# Side-chain swaps in a minibinder for a Xanthomonas baseplate protein

Target, a phage-related baseplate assembly protein from Xanthomonas: MLVTVQSRKGDGTAPQELLDEVAAVLTDADVRPLTDEVAVQSAQIVPYAIRGRVYTYAGPDSAVVMREALRSLQAYLDEAHRIGRDVPESAIKAKLFADGVQRVELESPAVDIRISRTQAAYCTAIDIVHAGIDE

Starting binder, 64 residues: DPYDIEIEIKSKAKTLKETLEIAKEVYKEYEGKNWRTLTIPFPGEGPGDLIIQIENPNFEEDDQ

Predicted starting complex, target first:
């Protein structure tokens, strides 16, 4: 039995003390015993950064549009910080398409963040700028 | 459901021990079924402070 643990703190790495506690509970004779061998590990963290440009339509307040785009993106990134969850480049672009966004030009990540069953992606930086108004 | 290969446990357990006891019971209940992963958030509000994932050592992918 392979057990992978992600912490909700920091980048998601589970410290050894926590892994030892999980292993101790899983092998405890006072708890219903498992018949399988138990191996416990931390999730491996795959860091990535987001860089890009957003263009807004004329009319709506661009500061309001940008704030909503970044809010939507941050909510997605929090959800995507999970064991076994890929981070597609297209999903990042889609979350930046708030009402009033005309175009998104994403420089990074340039390809999908592919995540194995024992990994979790962690966004280390967001550098999204308002690059102009287009129609 | 033959397509339910990822199992997520919702638990109100307040300790790591209780959380893992629930995970062991679900593991035993699904023994012999072809599931891939079983995931349980460790307690806290909402999703909890941890995510614990158990892989089925006997998962078969040959037909996929």

The site includes the target's first strand, from Met1 to Ser7, and a helix carrying Leu18, Val22, Val25 and Leu26. Nearby loops supply Val31, Leu34, Ile83 and several arginines, including Arg8, Arg32, Arg82 and Arg117. The starting binder lays its first helix against the target's helix and pairs its third strand with the target's first.

Every structure and outcome here is a computational prediction, and none comes from an assay. Each variant makes one swap in the template, the best design up to that point.

## Asn58 to Asp

What happens when the binder's Asn58, a loop residue with no steady target contact, becomes Asp?

Predicted binding is essentially unchanged, and the template stays. Asp58 finds no lasting partner either, so the added charge probably has little to act on.

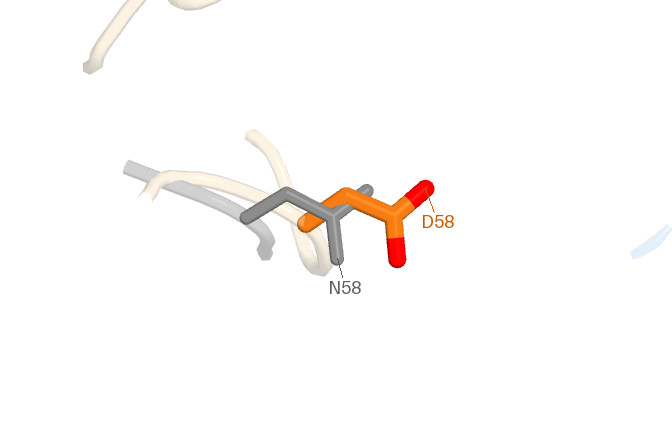
Asn58 to Asp, with the old side chain gray and the new one orange; target residues, blue in these close-ups, are too distant to appear. Here and below, any dashes link polar atoms that lie close in one sampled model; the text goes by what most predictions agree on, which may be fewer bonds.

## Asp49 to Pro

The binder's Asp49, in the loop before the third strand, makes a backbone hydrogen bond with the target's Arg8. How does Pro fare here?

Predicted affinity rises sharply, and this variant becomes the template. Pro49 also hydrogen-bonds to Arg8 through its backbone and packs against the target's Leu18, while the backbones of binder residues Phe42 and Gly44 gain bonds to Arg8. The loop may settle better without Asp, though this swap alone cannot separate losing Asp from gaining Pro.

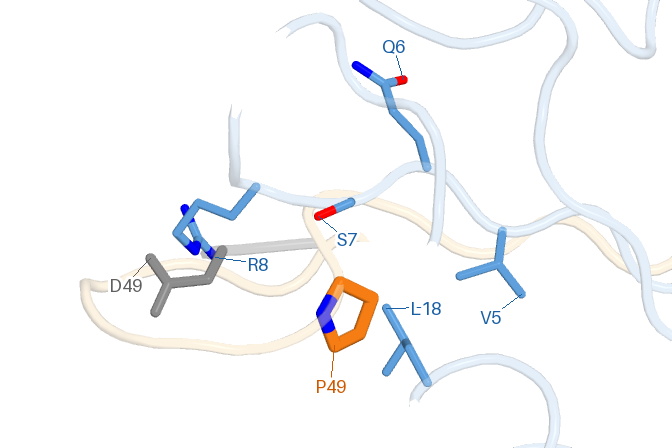
Asp49 to Pro near the target's Arg8 and Leu18, with the old binder laid onto the new pose.

## Ile52 to Leu

In the binder's third strand, Ile52 rests on the target's Val5 and Val22. What does its isomer Leu do?

The variant is more likely to bind, by the model, so Leu52 joins Pro49 in the template. Leu52 touches only Val5, but salt bridges appear from the binder's Glu6 to the target's Arg82 and from the binder's Lys17 to the target's Asp28. Moving the side chain's branch point may let the whole binder sit a little differently.

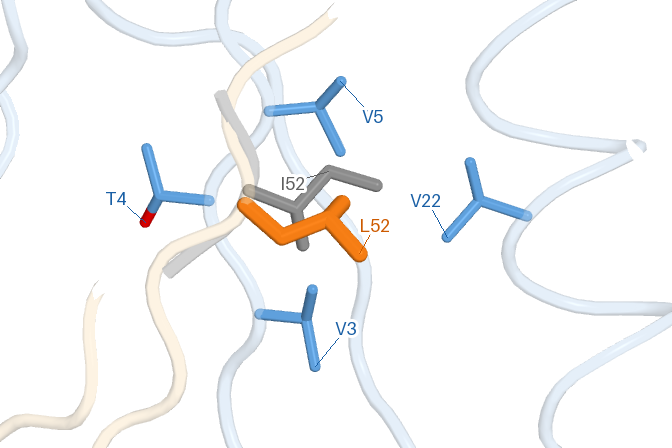
Ile52 to Leu beside the target's Val3, Val5 and Val22.

## Tyr27 to Lys

Tyr27, on the binder's helix, lies against the target's Met1 and Leu34. What follows if it becomes Lys?

Predicted binding is greatly reduced, and Tyr stays. The model cannot place this variant with confidence, so its contacts are unknown. A flexible, charged chain is probably a poor substitute for a broad ring against two nonpolar residues.

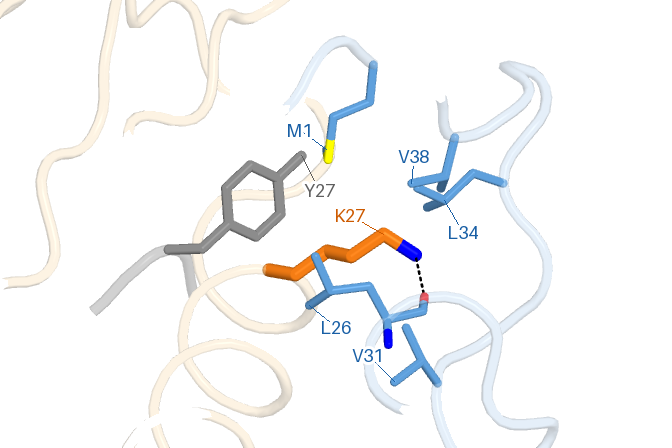
Tyr27 to Lys, shown with target residues including Met1 and Leu34.

## Pro49 to Asp

In the current template, the binder's Pro49 only grazes the target's Ser7 and Arg8. How does a return to Asp compare, now that Leu52 is present?

The swap is expected to hurt a great deal, so Pro is kept. Asp49 makes both a backbone hydrogen bond and a salt bridge with Arg8, yet the binder's bridges to the target's Arg82 and Asp28 disappear. An attractive local pair may come at the expense of the wider fit.

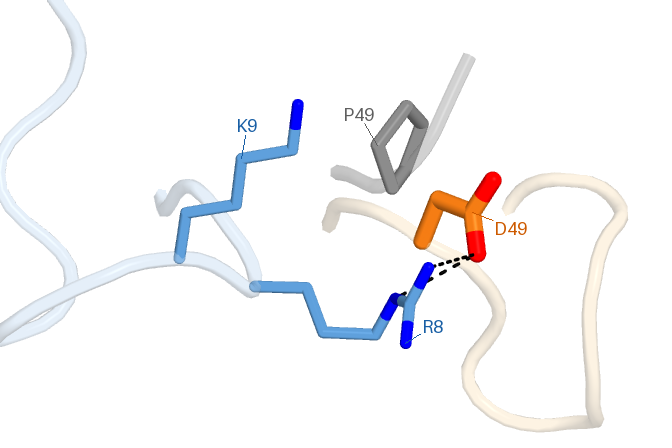
Pro49 to Asp next to the target's Arg8 and Lys9.

## Arg36 to Tyr

The binder's loop residue Arg36 sits close to a like charge, the target's Arg117. What is the effect of an uncharged Tyr?

Predicted affinity falls steeply, and the template keeps Arg. No reliable pose emerges for the variant. Removing a repulsion would ordinarily help, so the contacts do not explain this result; Arg36 may matter to the binder's own structure.

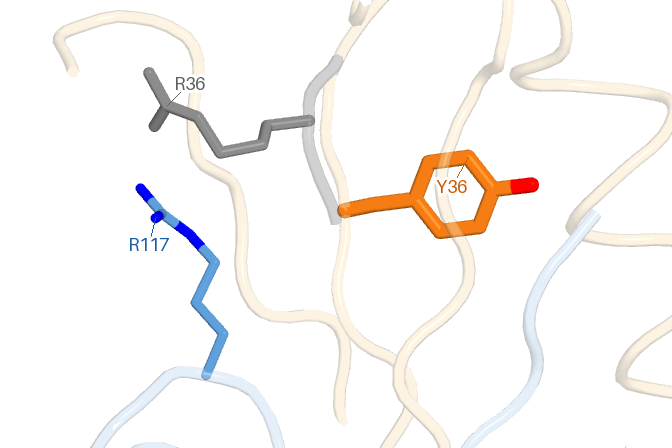
Arg36 to Tyr near the target's Arg117, with the variant laid onto the earlier design's pose.

## Leu20 to Phe

Leu20 of the binder's helix nestles against the target's Val22 and Val25. What about the larger Phe?

By the model, this variant is far less likely to bind, and it is set aside. Phe20 keeps both valines and reaches the target's Leu26, but the neighboring binder residues Leu16 and Lys17 change partners. The ring probably shifts the helix out of its preferred position.

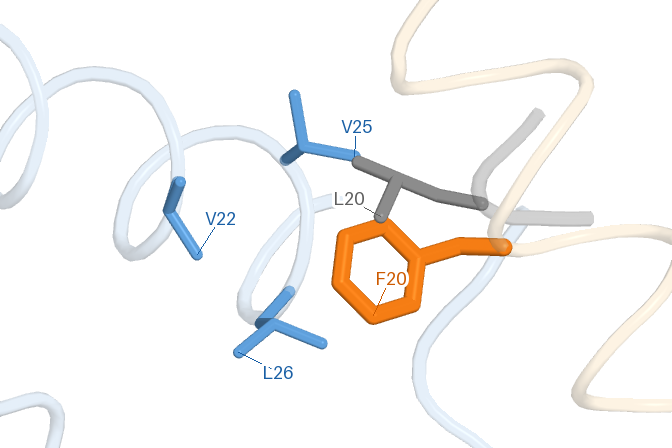
Leu20 to Phe against the target's Val22, Val25 and Leu26, with the old binder laid onto the new pose.

## Glu31 to Lys

Just past the binder's helix, Glu31 forms a salt bridge with the target's Arg32. What does reversing its charge with Lys do?

Predicted binding drops substantially, so Glu remains. Lys31 instead hydrogen-bonds to the target's Thr35 and forms a salt bridge with its Asp36. These new partners apparently cannot make up for leaving Arg32 without this acid.

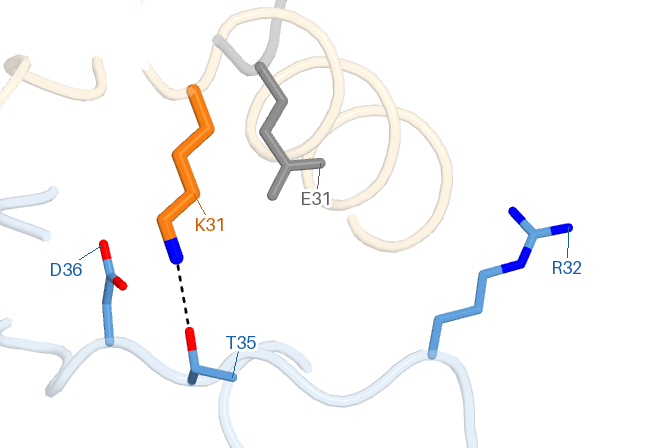
Glu31 to Lys among the target's Arg32, Thr35 and Asp36.

## Phe42 to Leu

The binder's Phe42, in a loop, reaches the target's Arg8 through a backbone hydrogen bond. How does the design respond to Leu?

Predicted affinity falls a long way, and Phe is retained. The backbone bond survives, but the binder loses its salt bridges to the target's Arg82 and Asp28. The ring may support the binder's shape, something its own target contacts cannot show.

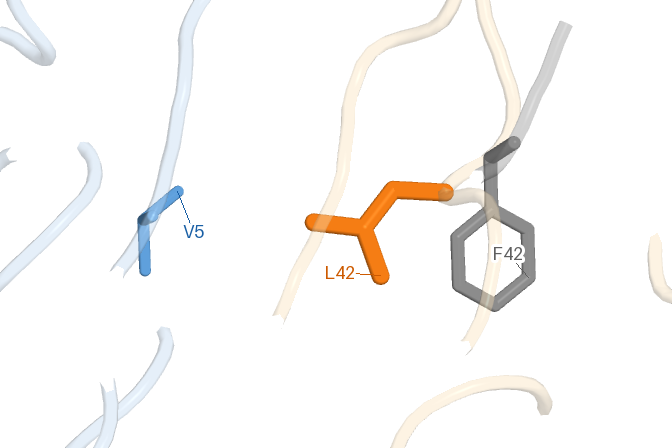
Phe42 to Leu, drawn with the target's Val5.

## Glu31 to Gln

What if the binder's Glu31, paired with the target's Arg32, becomes the similarly shaped but neutral Gln?

This swap is expected to hurt badly, and the template is unchanged. Gln31 holds no steady contact with the target. Since Lys and Gln both give up the bridge to Arg32, the negative charge is probably what counts here.

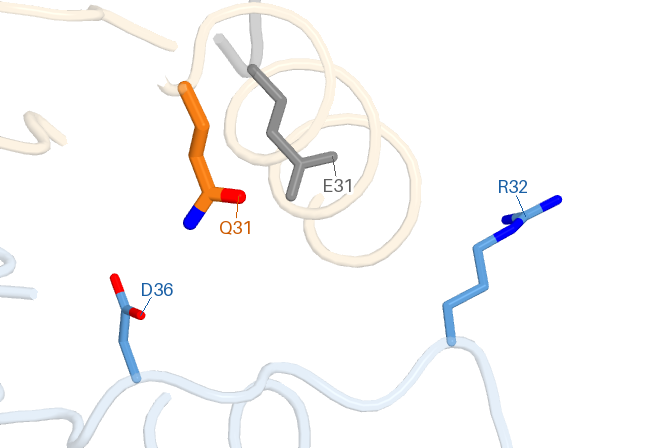
Glu31 to Gln near the target's Arg32 and Asp36.

## Glu55 to Ile

Glu55, in the binder's third strand, pairs backbones with the target's Leu2 and also packs against it. How does Ile, a common strand residue, perform?

Predicted binding is much reduced, so the swap is dropped. Ile55 keeps the backbone bond but loses the packing. Glu's reach may matter, as may its charge near the target's Arg117, with which it formed a salt bridge in the starting design.

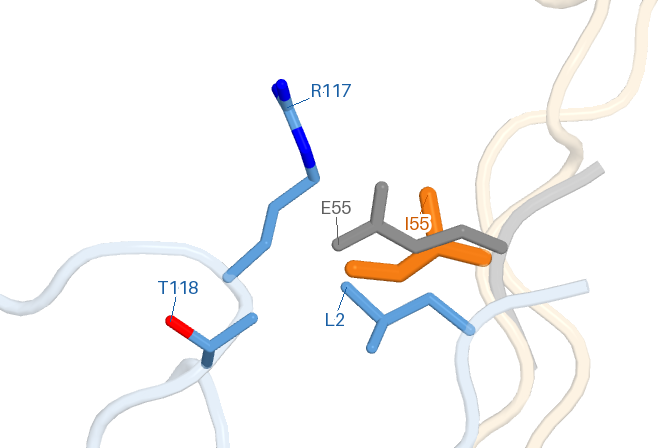
Glu55 to Ile beside the target's Leu2, Arg117 and Thr118.

## Pro49 to Thr

What comes of placing Thr at the binder's position 49, where Pro brushes the target's Ser7 and Arg8?

Predicted affinity holds about level, and Pro stays in the template. Thr49 leans on Arg8. Proline's rigid ring therefore seems dispensable, and the earlier gain may owe more to removing Asp.

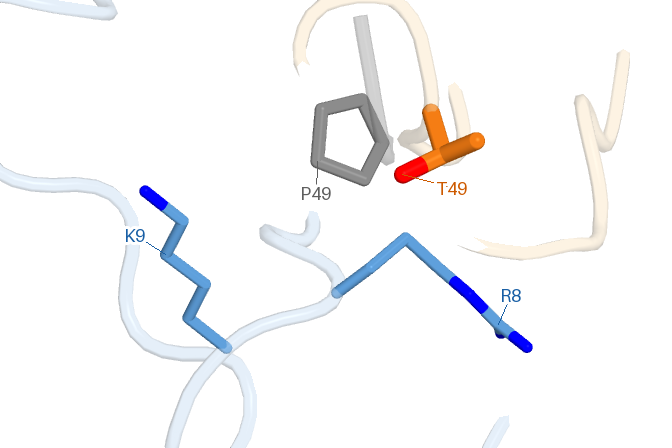
Pro49 to Thr by the target's Arg8 and Lys9.

## Glu6 to Asp

From the binder's first strand, Glu6 makes a salt bridge with the target's Arg82. What happens with Asp, the same charge on a shorter chain?

The variant is much less likely to bind, by the model, and is not kept. Asp6 has no stable target contact, and the packing along the binder's helix changes. Being one carbon shorter probably leaves the acid out of reach of Arg82.

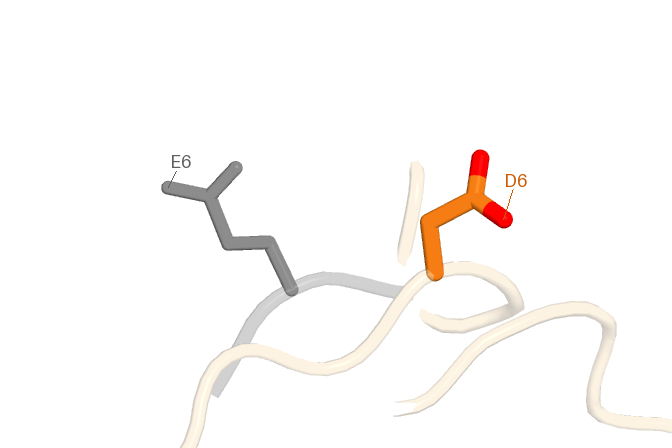
Glu6 to Asp, with the old binder laid onto the new pose and no target residue near enough to draw.

## Lys24 to Tyr

Lys24, on the binder's helix, lies across the target's Val25 and Leu26 and hydrogen-bonds to the backbone of Val25. What does Tyr make of this spot?

Predicted affinity falls sharply, leaving Lys in place. Tyr24 touches the target's Met1, Val31, Arg32 and Pro33 and hydrogen-bonds to its Asp36, while the binder's Tyr27 loses contact with the target's Leu34. The new ring may intrude on Tyr27's patch while abandoning the site Lys occupied.

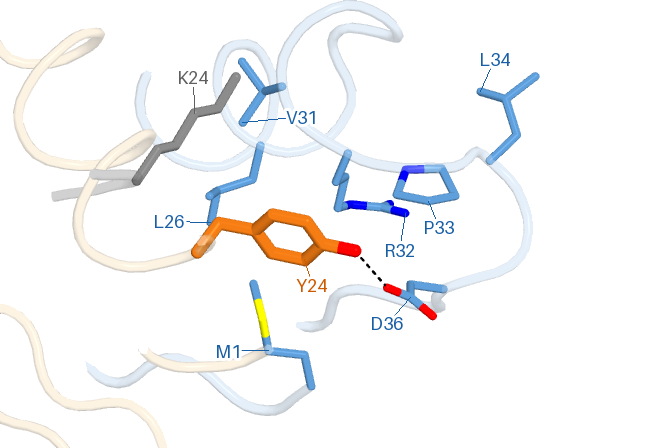
Lys24 to Tyr amid target residues including Met1, Val31, Arg32, Pro33 and Asp36.

## Tyr27 to Gln

How does neutral Gln compare with the binder's Tyr27, which covers the target's Met1 and Leu34?

Predicted binding is strongly reduced, so Tyr stays. Gln27 makes no persistent contact with the target. With both a charged and a neutral replacement faring poorly, the likely common cause is loss of the ring's nonpolar surface.

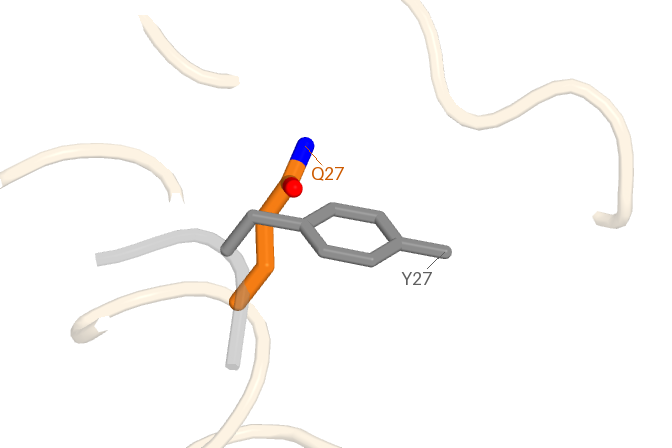
Tyr27 to Gln, with the old binder laid onto the new pose and no target residue close enough to show.

## Glu55 to Asn

The binder's Glu55 meets the target's Leu2 through both backbone pairing and packing. What changes with Asn?

The model makes this variant far less likely to bind, and Glu is kept. Like Ile, Asn55 preserves the backbone bond without the packing. Both replacements are shorter and uncharged, so they cannot tell us whether length or charge matters more.

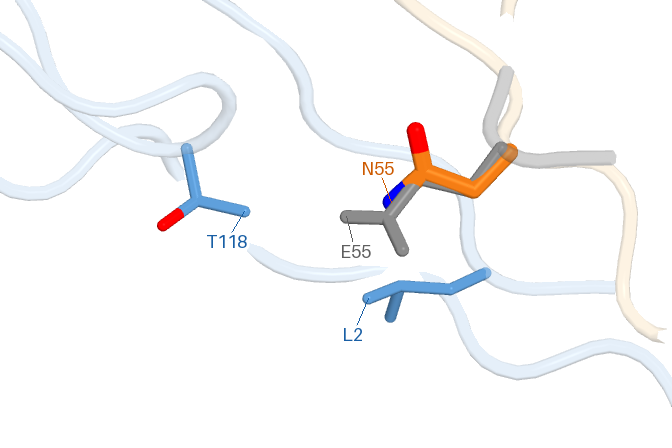
Glu55 to Asn alongside the target's Leu2 and Thr118.

## Pro49 to Ser

Where does Ser stand as a replacement for the binder's Pro49, with its light touch on the target's Ser7 and Arg8?

Predicted binding is about the same, and the template carries on with Pro. Ser49 rests against Arg8, as Thr did, suggesting that several small, uncharged residues suit this loop. Both variants lose the bridge from the binder's Lys17 to the target's Asp28, so that loss alone probably does not explain the declines elsewhere.

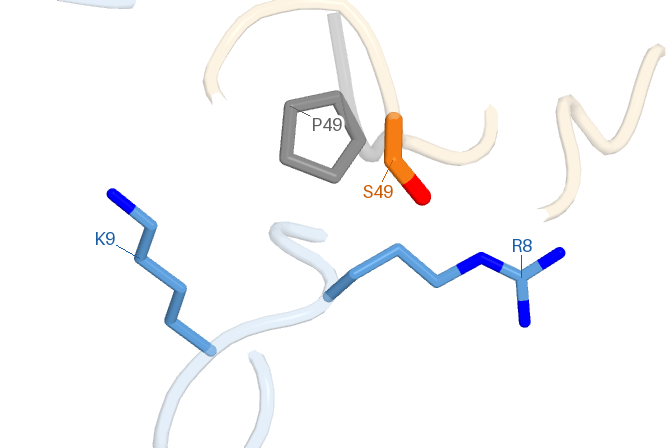
Pro49 to Ser near the target's Arg8 and Lys9.

## Ile51 to Leu

Ile51, in the binder's third strand, pairs backbones with the target's Gln6 and packs against Gln6, Arg82 and Ile83. What does Leu do in its place?

The swap is expected to hurt considerably, and Ile remains. Leu51 keeps the backbone bond and touches Arg82 and Ile83, but no longer packs on Gln6. Ile branches close to the backbone, which may suit both the strand and this surface, whereas neighboring position 52 favors Leu.

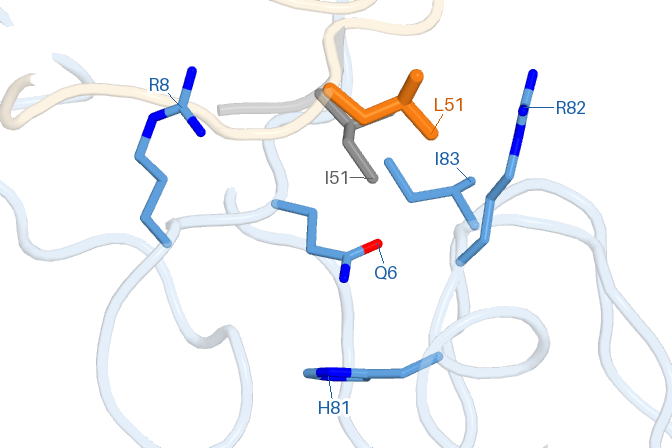
Ile51 to Leu among target residues including Gln6, Arg82 and Ile83.

## Glu21 to Gln

Glu21 of the binder's helix lies against the target's Val31. What results from changing it to Gln?

Predicted affinity falls markedly, and the swap is not adopted. Gln21 only skims Val31, and the binder's bridges to the target's Arg82 and Asp28 are lost. The local contacts hardly explain so large an effect; the charge may help position neighboring lysines on the binder's helix.

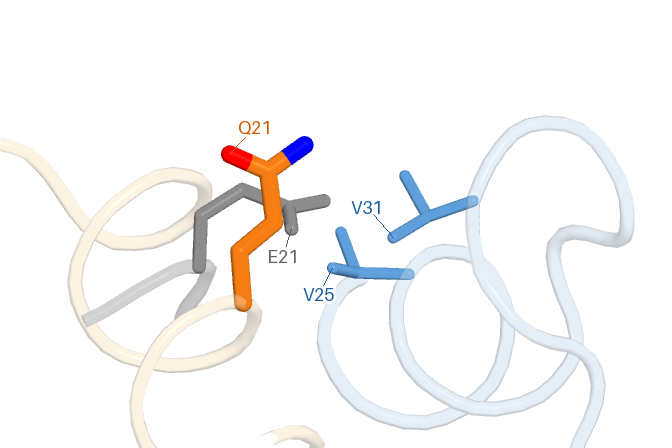
Glu21 to Gln beside the target's Val25 and Val31.

## The final design

The best design carries Asp49 to Pro and Ile52 to Leu. It is far more likely to bind than the starting design, by the model, and its interface is predicted with confidence.

Final binder: DPYDIEIEIKSKAKTLKETLEIAKEVYKEYEGKNWRTLTIPFPGEGPGPLILQIENPNFEEDDQ

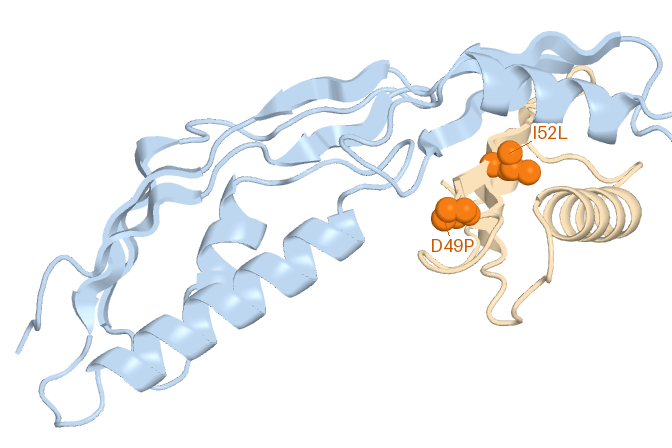
The whole final complex, with the target pale blue, the binder pale orange and the side chains that differ from the start as orange spheres.

## What does this target want from a binder?

The predictions favor a strand that pairs with the target's Leu2, Thr4 and Gln6 through binder positions 55, 53 and 51. Side-chain shape matters along it, with Ile preferred at 51, Leu at 52 and Glu at 55. On the binder's helix, they favor Leu20 against the target's Val22 and Val25, Lys24 across its Val25 and Leu26, and the ring of Tyr27 over its Met1 and Leu34.

They also favor long acidic side chains at binder positions 6 and 31, reaching the target's Arg82 and Arg32, and a small uncharged residue such as Pro, Thr or Ser at binder position 49. The binder's Glu21, Arg36 and Phe42 appear worth keeping, although their contacts do not show why.

The predictions argue against Asp at binder position 49, the bulkier rings tried at 20 and 24, Lys or Gln at 27, and shortening or neutralizing the acids. A new contact is not enough to recommend a swap, since several variants gain one while their predicted affinity falls.